Mutating a minibinder against FlbT

The target is the flagellar biosynthesis repressor FlbT from Azospirillaceae.

Target sequence: MAPEERIVVNGALIQADGRCTLIFLNNVSFLTEKHIMPPQAASTPARRIYFMIQNSYMATDQERPPLLTTLESFIDDFFQATTIDAIKETLESIRQLVARGEYYQALKLADAVMKHEDRFLSQPSWQDSRKA

Starting binder sequence: SAEDARTFAELYNKAYEEPYEELGGKLTPKQKKDVEAYSERRGKQILGPMKFKKTMKKLGEALGENSVMGRIFLEYANN

Modelled complex:
Amino acid sequence: MAPEERIVVNGALIQADGRCTLIFLNNVSFLTEKHIMPPQAASTPARRIYFMIQNSYMATDQERPPLLTTLESFIDDFFQATTIDAIKETLESIRQLVARGEYYQALKLADAVMKHEDRFLSQPSWQDSRKA
Amino acid sequence: SAEDARTFAELYNKAYEEPYEELGGKLTPKQKKDVEAYSERRGKQILGPMKFKKTMKKLGEALGENSVMGRIFLEYANN
Repeated sequence: MAPEERIVVNGALIQADGRCTLIFLNNVSFLTEKHIMPPQAASTPARRIYFMIQNSYMATDQERPPLLTTLESFIDDFFQATTIDAIKETLESIRQLVARGEYYQALKLADAVMKHEDRFLSQPSWQDSRKA
Repeated sequence: SAEDARTFAELYNKAYEEPYEELGGKLTPKQKKDVEAYSERRGKQILGPMKFKKTMKKLGEALGENSVMGRIFLEYANN
């Protein structure tokens, strides 16, 4: 690991105090530095869902209940905003994974929704209609 | 701003067809029209940074006195 690099291992946030090497001797759930979202980056509906799942994953048992309540609210808002059945199904899958405490798998689905959202935000086809 | 919300709603509606197709589905013309209208109204609510900051403030307060996560949320909400 590079100095000051952060990772999440089985929900524990770990930061390197200097150059180090970690060897995992059994299976772990692993979230790399670039996938740890700060609150400033949670600027879209899908990113806000990802952010709340991430925080619930890293939370202590005492911290987790209010985070889960907020996450449910963000999922509900997005579910009501879309009429796309496949997106609704993905949001329901996220909801069920979170209810089972399977936060890493829920993050993978939220990341997929973010990637589709980014295509929408980064390729504004309305710019082509204004080129005339 | 209202202009930004309209732009997002238009882009949001168009992008939902692509994710739906990748997940094995496709919007009908009626569904696209309904998604555009609904998403414009809801996009303003979803994209409200003041509402998100208010939520982060409430979470920071609820997480309690010694939560590192709670302090991060309060710092974001207050700056």

All structures and binding outcomes here are computed predictions, and none comes from an experiment.

1. The Glu22Tyr/Phe52Leu mutant is predicted to bind far worse than the parent sequence. Binder Glu22 has no stable contact, whereas Phe52, in helix 2, rests against target Ala42, Arg48, Phe51 and Phe74. The mutant cannot be placed reliably. Leucine may be too small to replace the ring, though Tyr22 could also contribute.

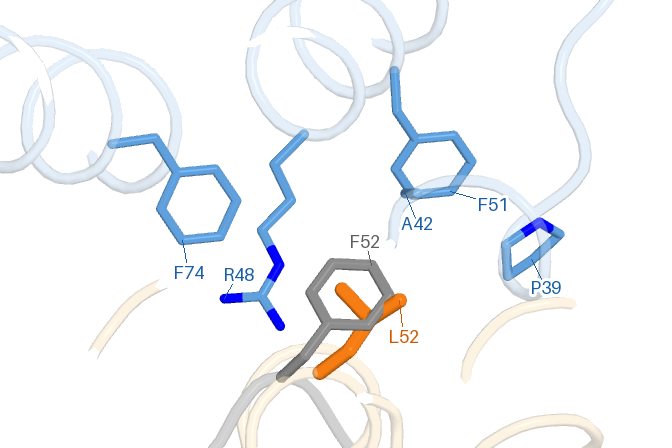
Phe52Leu near target Ala42, Arg48, Phe51 and Phe74, with the old side chain gray, the new one orange and target residues blue. Only one of the repeated predictions is pictured each time, with dashes for its possible hydrogen bonds; only those that persist from model to model count as bonds in the text.

2. When Glu17Pro/Thr55Ser is introduced, predicted binding holds steady. The pose shifts, but binder position 17 stays off the target, and Ser55 meets target Phe74 as threonine does. Threonine's methyl group seems dispensable.

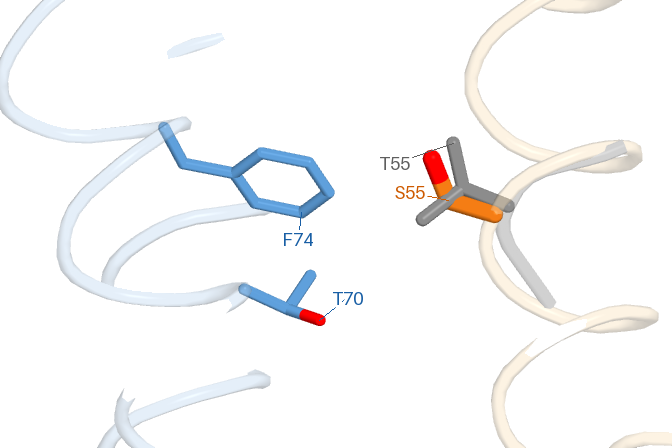
Thr55Ser beside target Thr70 and Phe74.

3. In silico, Tyr16Leu/Phe73Gln looks like a major downgrade. Binder Tyr16 has no lasting target contact, while Phe73, in helix 3, lies against target Phe51, Asn55 and Leu67. No dependable pose emerges, plausibly because a polar amide suits this largely greasy patch poorly.

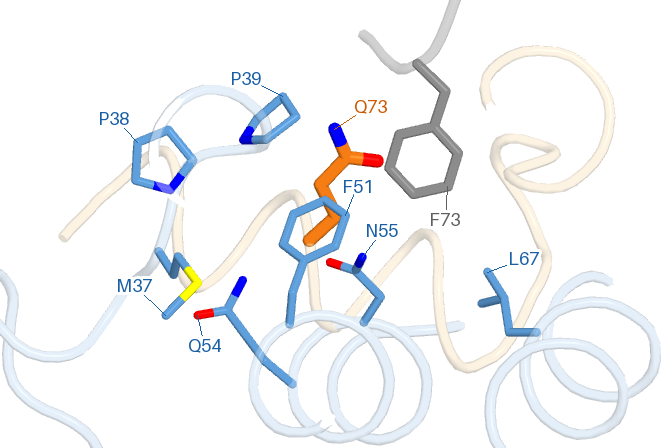
Phe73Gln overlaid on the parent pose, near target Phe51, Asn55 and Leu67.

4. Phe52Tyr/Phe73Gln falls far short of the parent sequence in modelled binding. Both binder rings normally contact target Phe51, and the mutant has no convincing pose. Since Gln73 also appears in the previous mutant, the effect of tyrosine's added hydroxyl remains unknown.

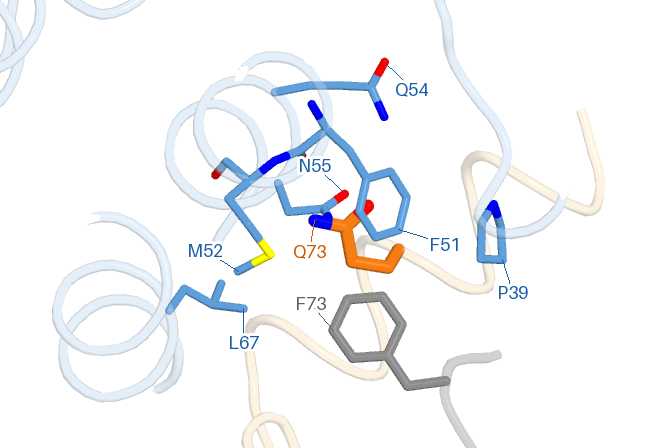
Phe73Gln superimposed on the parent pose, with target Phe51, Met52, Asn55 and Leu67.

5. With Pro19Ala/Leu47Ile, predicted binding improves, and this mutant becomes the parent sequence. The binder takes a different pose, yet neither new residue holds a target contact, and Leu47's faint touch on target Arg48 disappears. Removing a proline may regularize helix 1, but the contacts do not explain the gain.

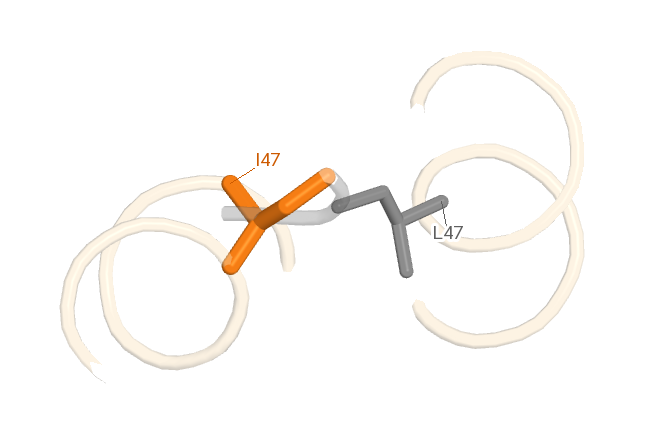
Leu47Ile, with the old binder laid onto the new pose and no target residue close enough to draw.

6. Pro49Gln/Met69Leu looks like a large computed upgrade, and both mutations are carried forward. Binder Pro49 only grazes target Arg48, whereas Gln49 hydrogen-bonds to it. In helix 3, Leu69 keeps methionine's contacts with target Asn55 and Ala59 and trades Leu67 for Met58. The hydrogen bond, a helix 2 relieved of proline, or leucine's fit could each contribute.

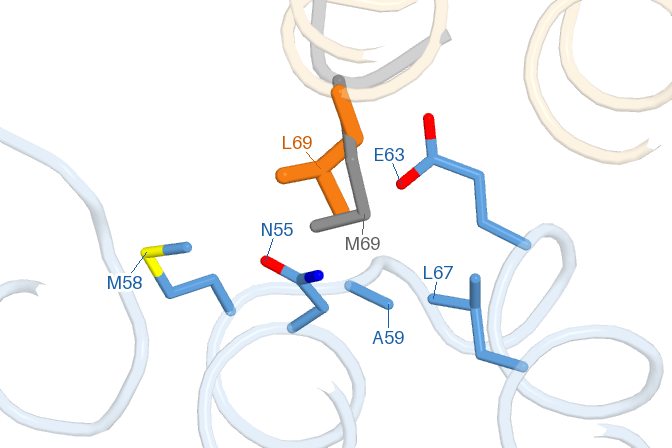
Met69Leu among target Asn55, Met58, Ala59, Glu63 and Leu67.

7. Ile47Leu/Gln49Arg is predicted to outperform the parent sequence and replaces it. Binder position 47 regains its original leucine, still without a stable contact. Arg49 merely brushes target Arg48, giving up the hydrogen bond, and binder Leu69 loses target Met58. These losses cannot account for an improvement, but they suggest that the hydrogen bond is not essential.

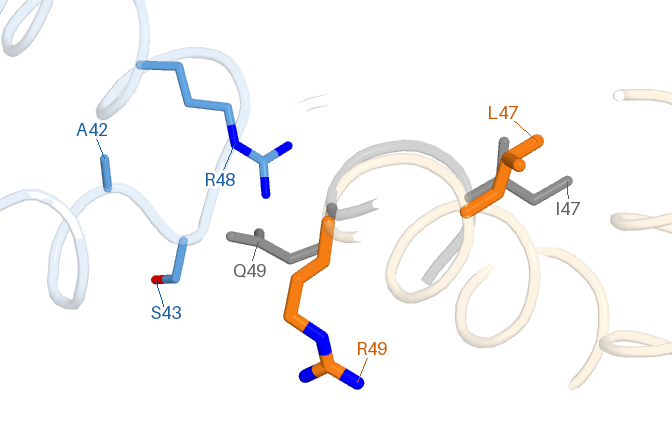
Gln49Arg and Ile47Leu near target Ala42, Ser43 and Arg48.

8. Introducing Gly48Asn/Phe73Val makes predicted binding decline sharply. Binder position 48 skims target Arg48 with either side chain. Val73 loses target Phe51 and Leu67 and hardly reaches Asn55, while binder Leu59 loses target Thr70. New packing by binder Met56 and Leu69 does not compensate. Valine is hydrophobic but probably too short for this site.

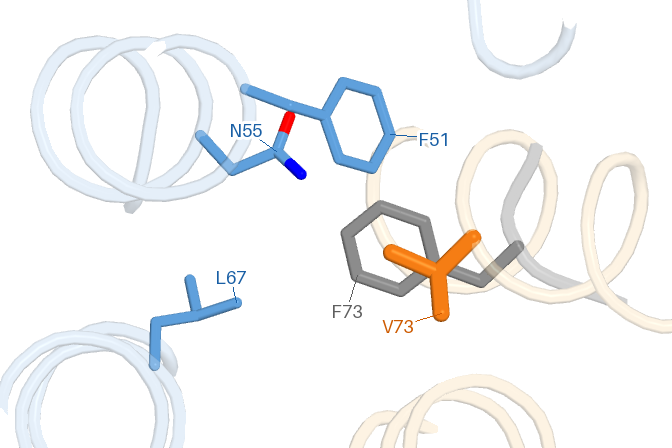
Phe73Val facing target Phe51, Asn55 and Leu67.

9. Ala19Arg/Phe73Met comes out as a wash in the model. In the current parent, binder Ala19 sits against target Trp126. Arg19 instead puts a positive charge near target Arg130, and binder Tyr38 loses Trp126. Met73 gives up target Phe51 but retains Asn55 and Leu67, suggesting that a long nonpolar chain can stand in for the ring.

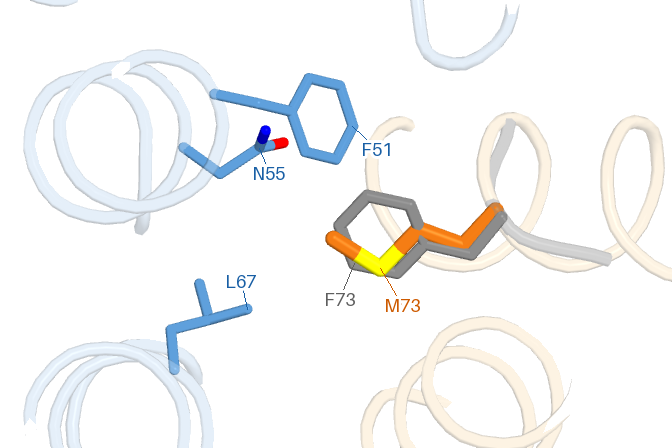
Phe73Met with target Phe51, Asn55 and Leu67.

10. Tyr38Met/Ile72Phe underperforms the parent sequence in predicted binding. Binder Tyr38, in helix 2, leans on target Trp126, a contact methionine does not keep. Phe72 loses isoleucine's packing on target Pro39 and only glances off Arg6 and Leu13. The salt bridge from binder Glu22 to target Arg130 also breaks. Either mutation could be responsible, since each removes nonpolar packing.

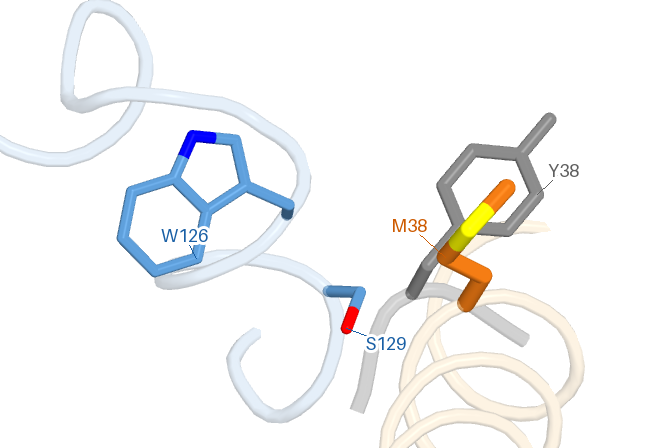
Tyr38Met near target Trp126 and Ser129.

11. When Tyr20Lys/Asp34Glu is introduced, modelled binding stays about level. Binder position 20 remains off the interface. Glu34 keeps aspartate's charge but makes much lighter contact with target Trp126, so close packing from this position appears optional.

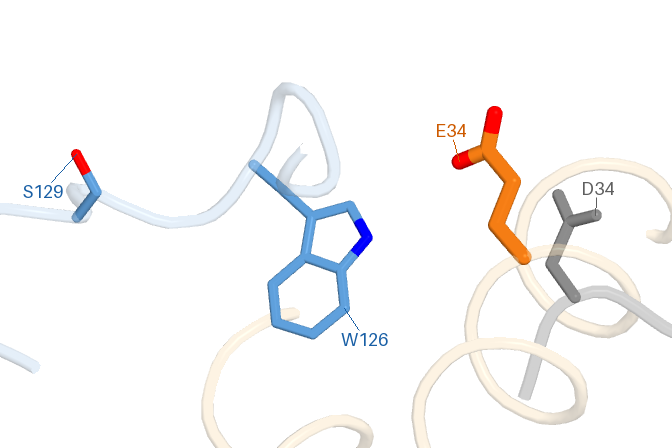
Asp34Glu beside target Trp126 and Ser129.

12. Leu23Pro/Phe73Lys registers as a severe computed downgrade. Binder Leu23 normally contacts target Trp126, and Phe73 covers the patch around target Phe51. The mutant yields no trustworthy pose. Proline may distort helix 1, and lysine would bring a charge to a mostly nonpolar site, so both are plausible causes.

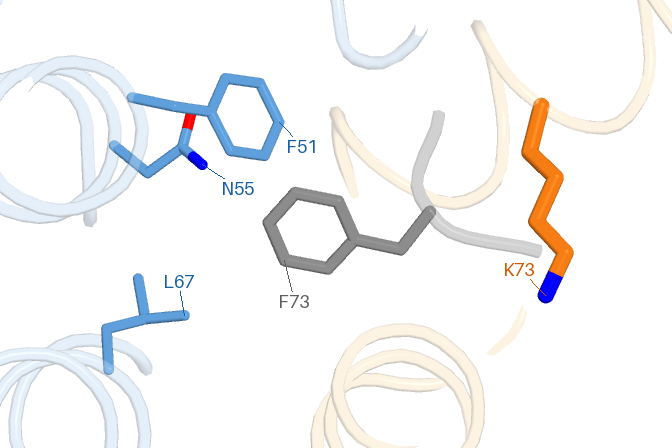
Phe73Lys overlaid on the parent pose, near target Phe51, Asn55 and Leu67.

13. Arg41Glu/Tyr76Ser is expected to bind less well than the parent sequence. Binder Arg41's marginal contact with target Pro124 vanishes. Ser76 touches target Phe51 instead of Pro39 and Gln40, probably a poor exchange for tyrosine's broad ring. Helix 3 gains other contacts, but binder Glu22 loses its salt bridge and binder Leu59 loses target Leu67.

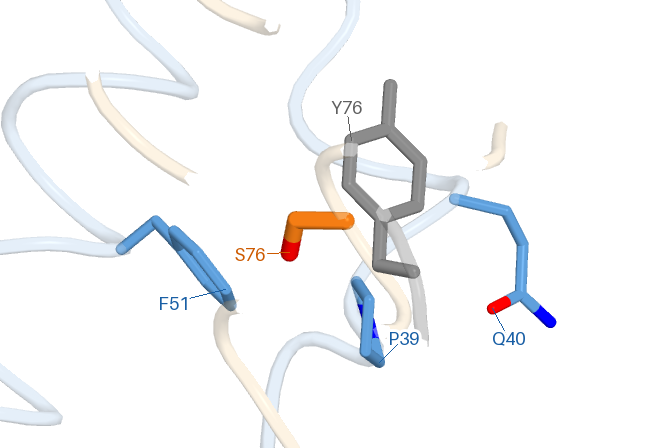
Tyr76Ser with target Pro39, Gln40 and Phe51.

14. With Lys30Tyr/Leu63Ile, predicted binding is essentially unchanged. Neither residue at binder position 30 engages the target. Ile63, in helix 2, keeps leucine's contact with target Glu63 and adds Leu67, so either branched shape seems to fit.

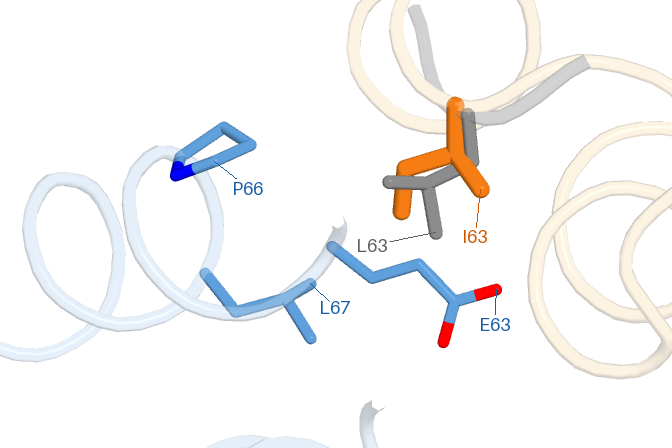
Leu63Ile near target Glu63, Pro66 and Leu67.

15. In silico, Ala2Pro/Leu69Lys looks neutral. Binder position 2 has no stable contact either way. Lys69 preserves packing on target Asn55 and Ala59 and adds Leu67, while binder Thr55 settles against target Phe74. Lysine's hydrocarbon stem may do leucine's job while its charge stays exposed.

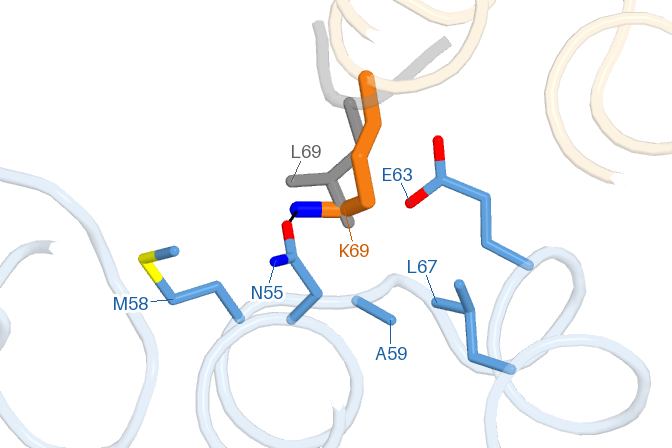
Leu69Lys among target Asn55, Met58, Ala59, Glu63 and Leu67.

16. Ile72Leu/Phe73Asn trails the parent sequence by a wide margin in predicted binding. Binder Leu72 loses target Pro39, and Asn73 loses target Leu67 and scarcely meets Phe51 and Asn55. A short, polar residue likely leaves this patch poorly covered, although the two neighboring mutations cannot be separated.

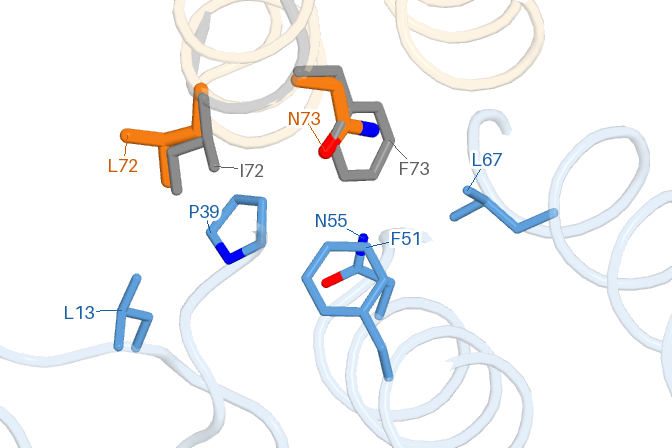
Phe73Asn and Ile72Leu with target Leu13, Pro39, Phe51, Asn55 and Leu67.

17. When Thr55Val/Ser67Leu is introduced, computed binding declines. Binder Val55 packs more closely on target Phe74 than threonine does. In the loop between helices 2 and 3, binder Ser67 hydrogen-bonds to target Glu63, whereas leucine can only rest against it. Losing that partner for the carboxylate is the likelier cause, though it is not tested alone.

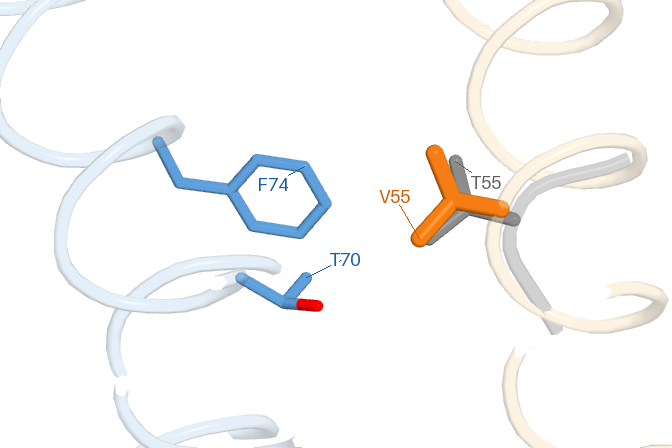
Thr55Val beside target Thr70 and Phe74.

The best design is mutant 7, which carries Pro19Ala/Pro49Arg/Met69Leu relative to the start. It is predicted to bind far better than the starting binder, and its interface is modelled with confidence.

Final binder sequence: SAEDARTFAELYNKAYEEAYEELGGKLTPKQKKDVEAYSERRGKQILGRMKFKKTMKKLGEALGENSVLGRIFLEYANN

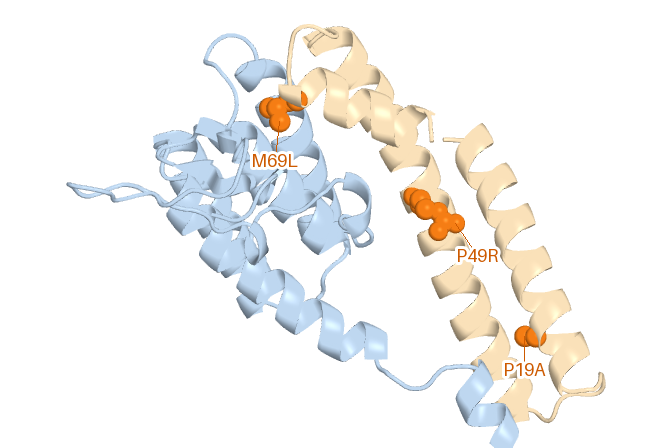
The final complex, with the target pale blue, the binder pale orange and side chains that differ from the start as orange spheres.

Against FlbT, the predictions favor a hydrophobic core built from binder helices 2 and 3. Phe52 covers target Ala42, Arg48, Phe51 and Phe74, Met56 adds to the packing on Phe51, and Leu59 meets target Met52, Pro66, Leu67 and Thr70. Binder position 73 appears to need a large nonpolar side chain: phenylalanine fits and methionine is tolerated, while every mutant with a short, polar or charged residue there fares far worse. Binder Ile72 and Tyr76 are worth keeping against target Pro39, as is Ser67 for its hydrogen bond to target Glu63.

At a second patch, binder Ala19, Leu23, Asp34, Val35 and Tyr38 surround target Trp126, and binder Glu22 pairs with target Arg130. The models favor keeping Tyr38's ring and Glu22's negative charge. Binder position 63 accepts leucine or isoleucine, and position 69 accepts leucine or lysine.

Since mutations come in pairs, these preferences are inferences. They argue against replacing Phe52, shrinking the aromatic contacts or putting proline at helical positions 19, 23 and 49, although proline is tolerated at 2 and 17.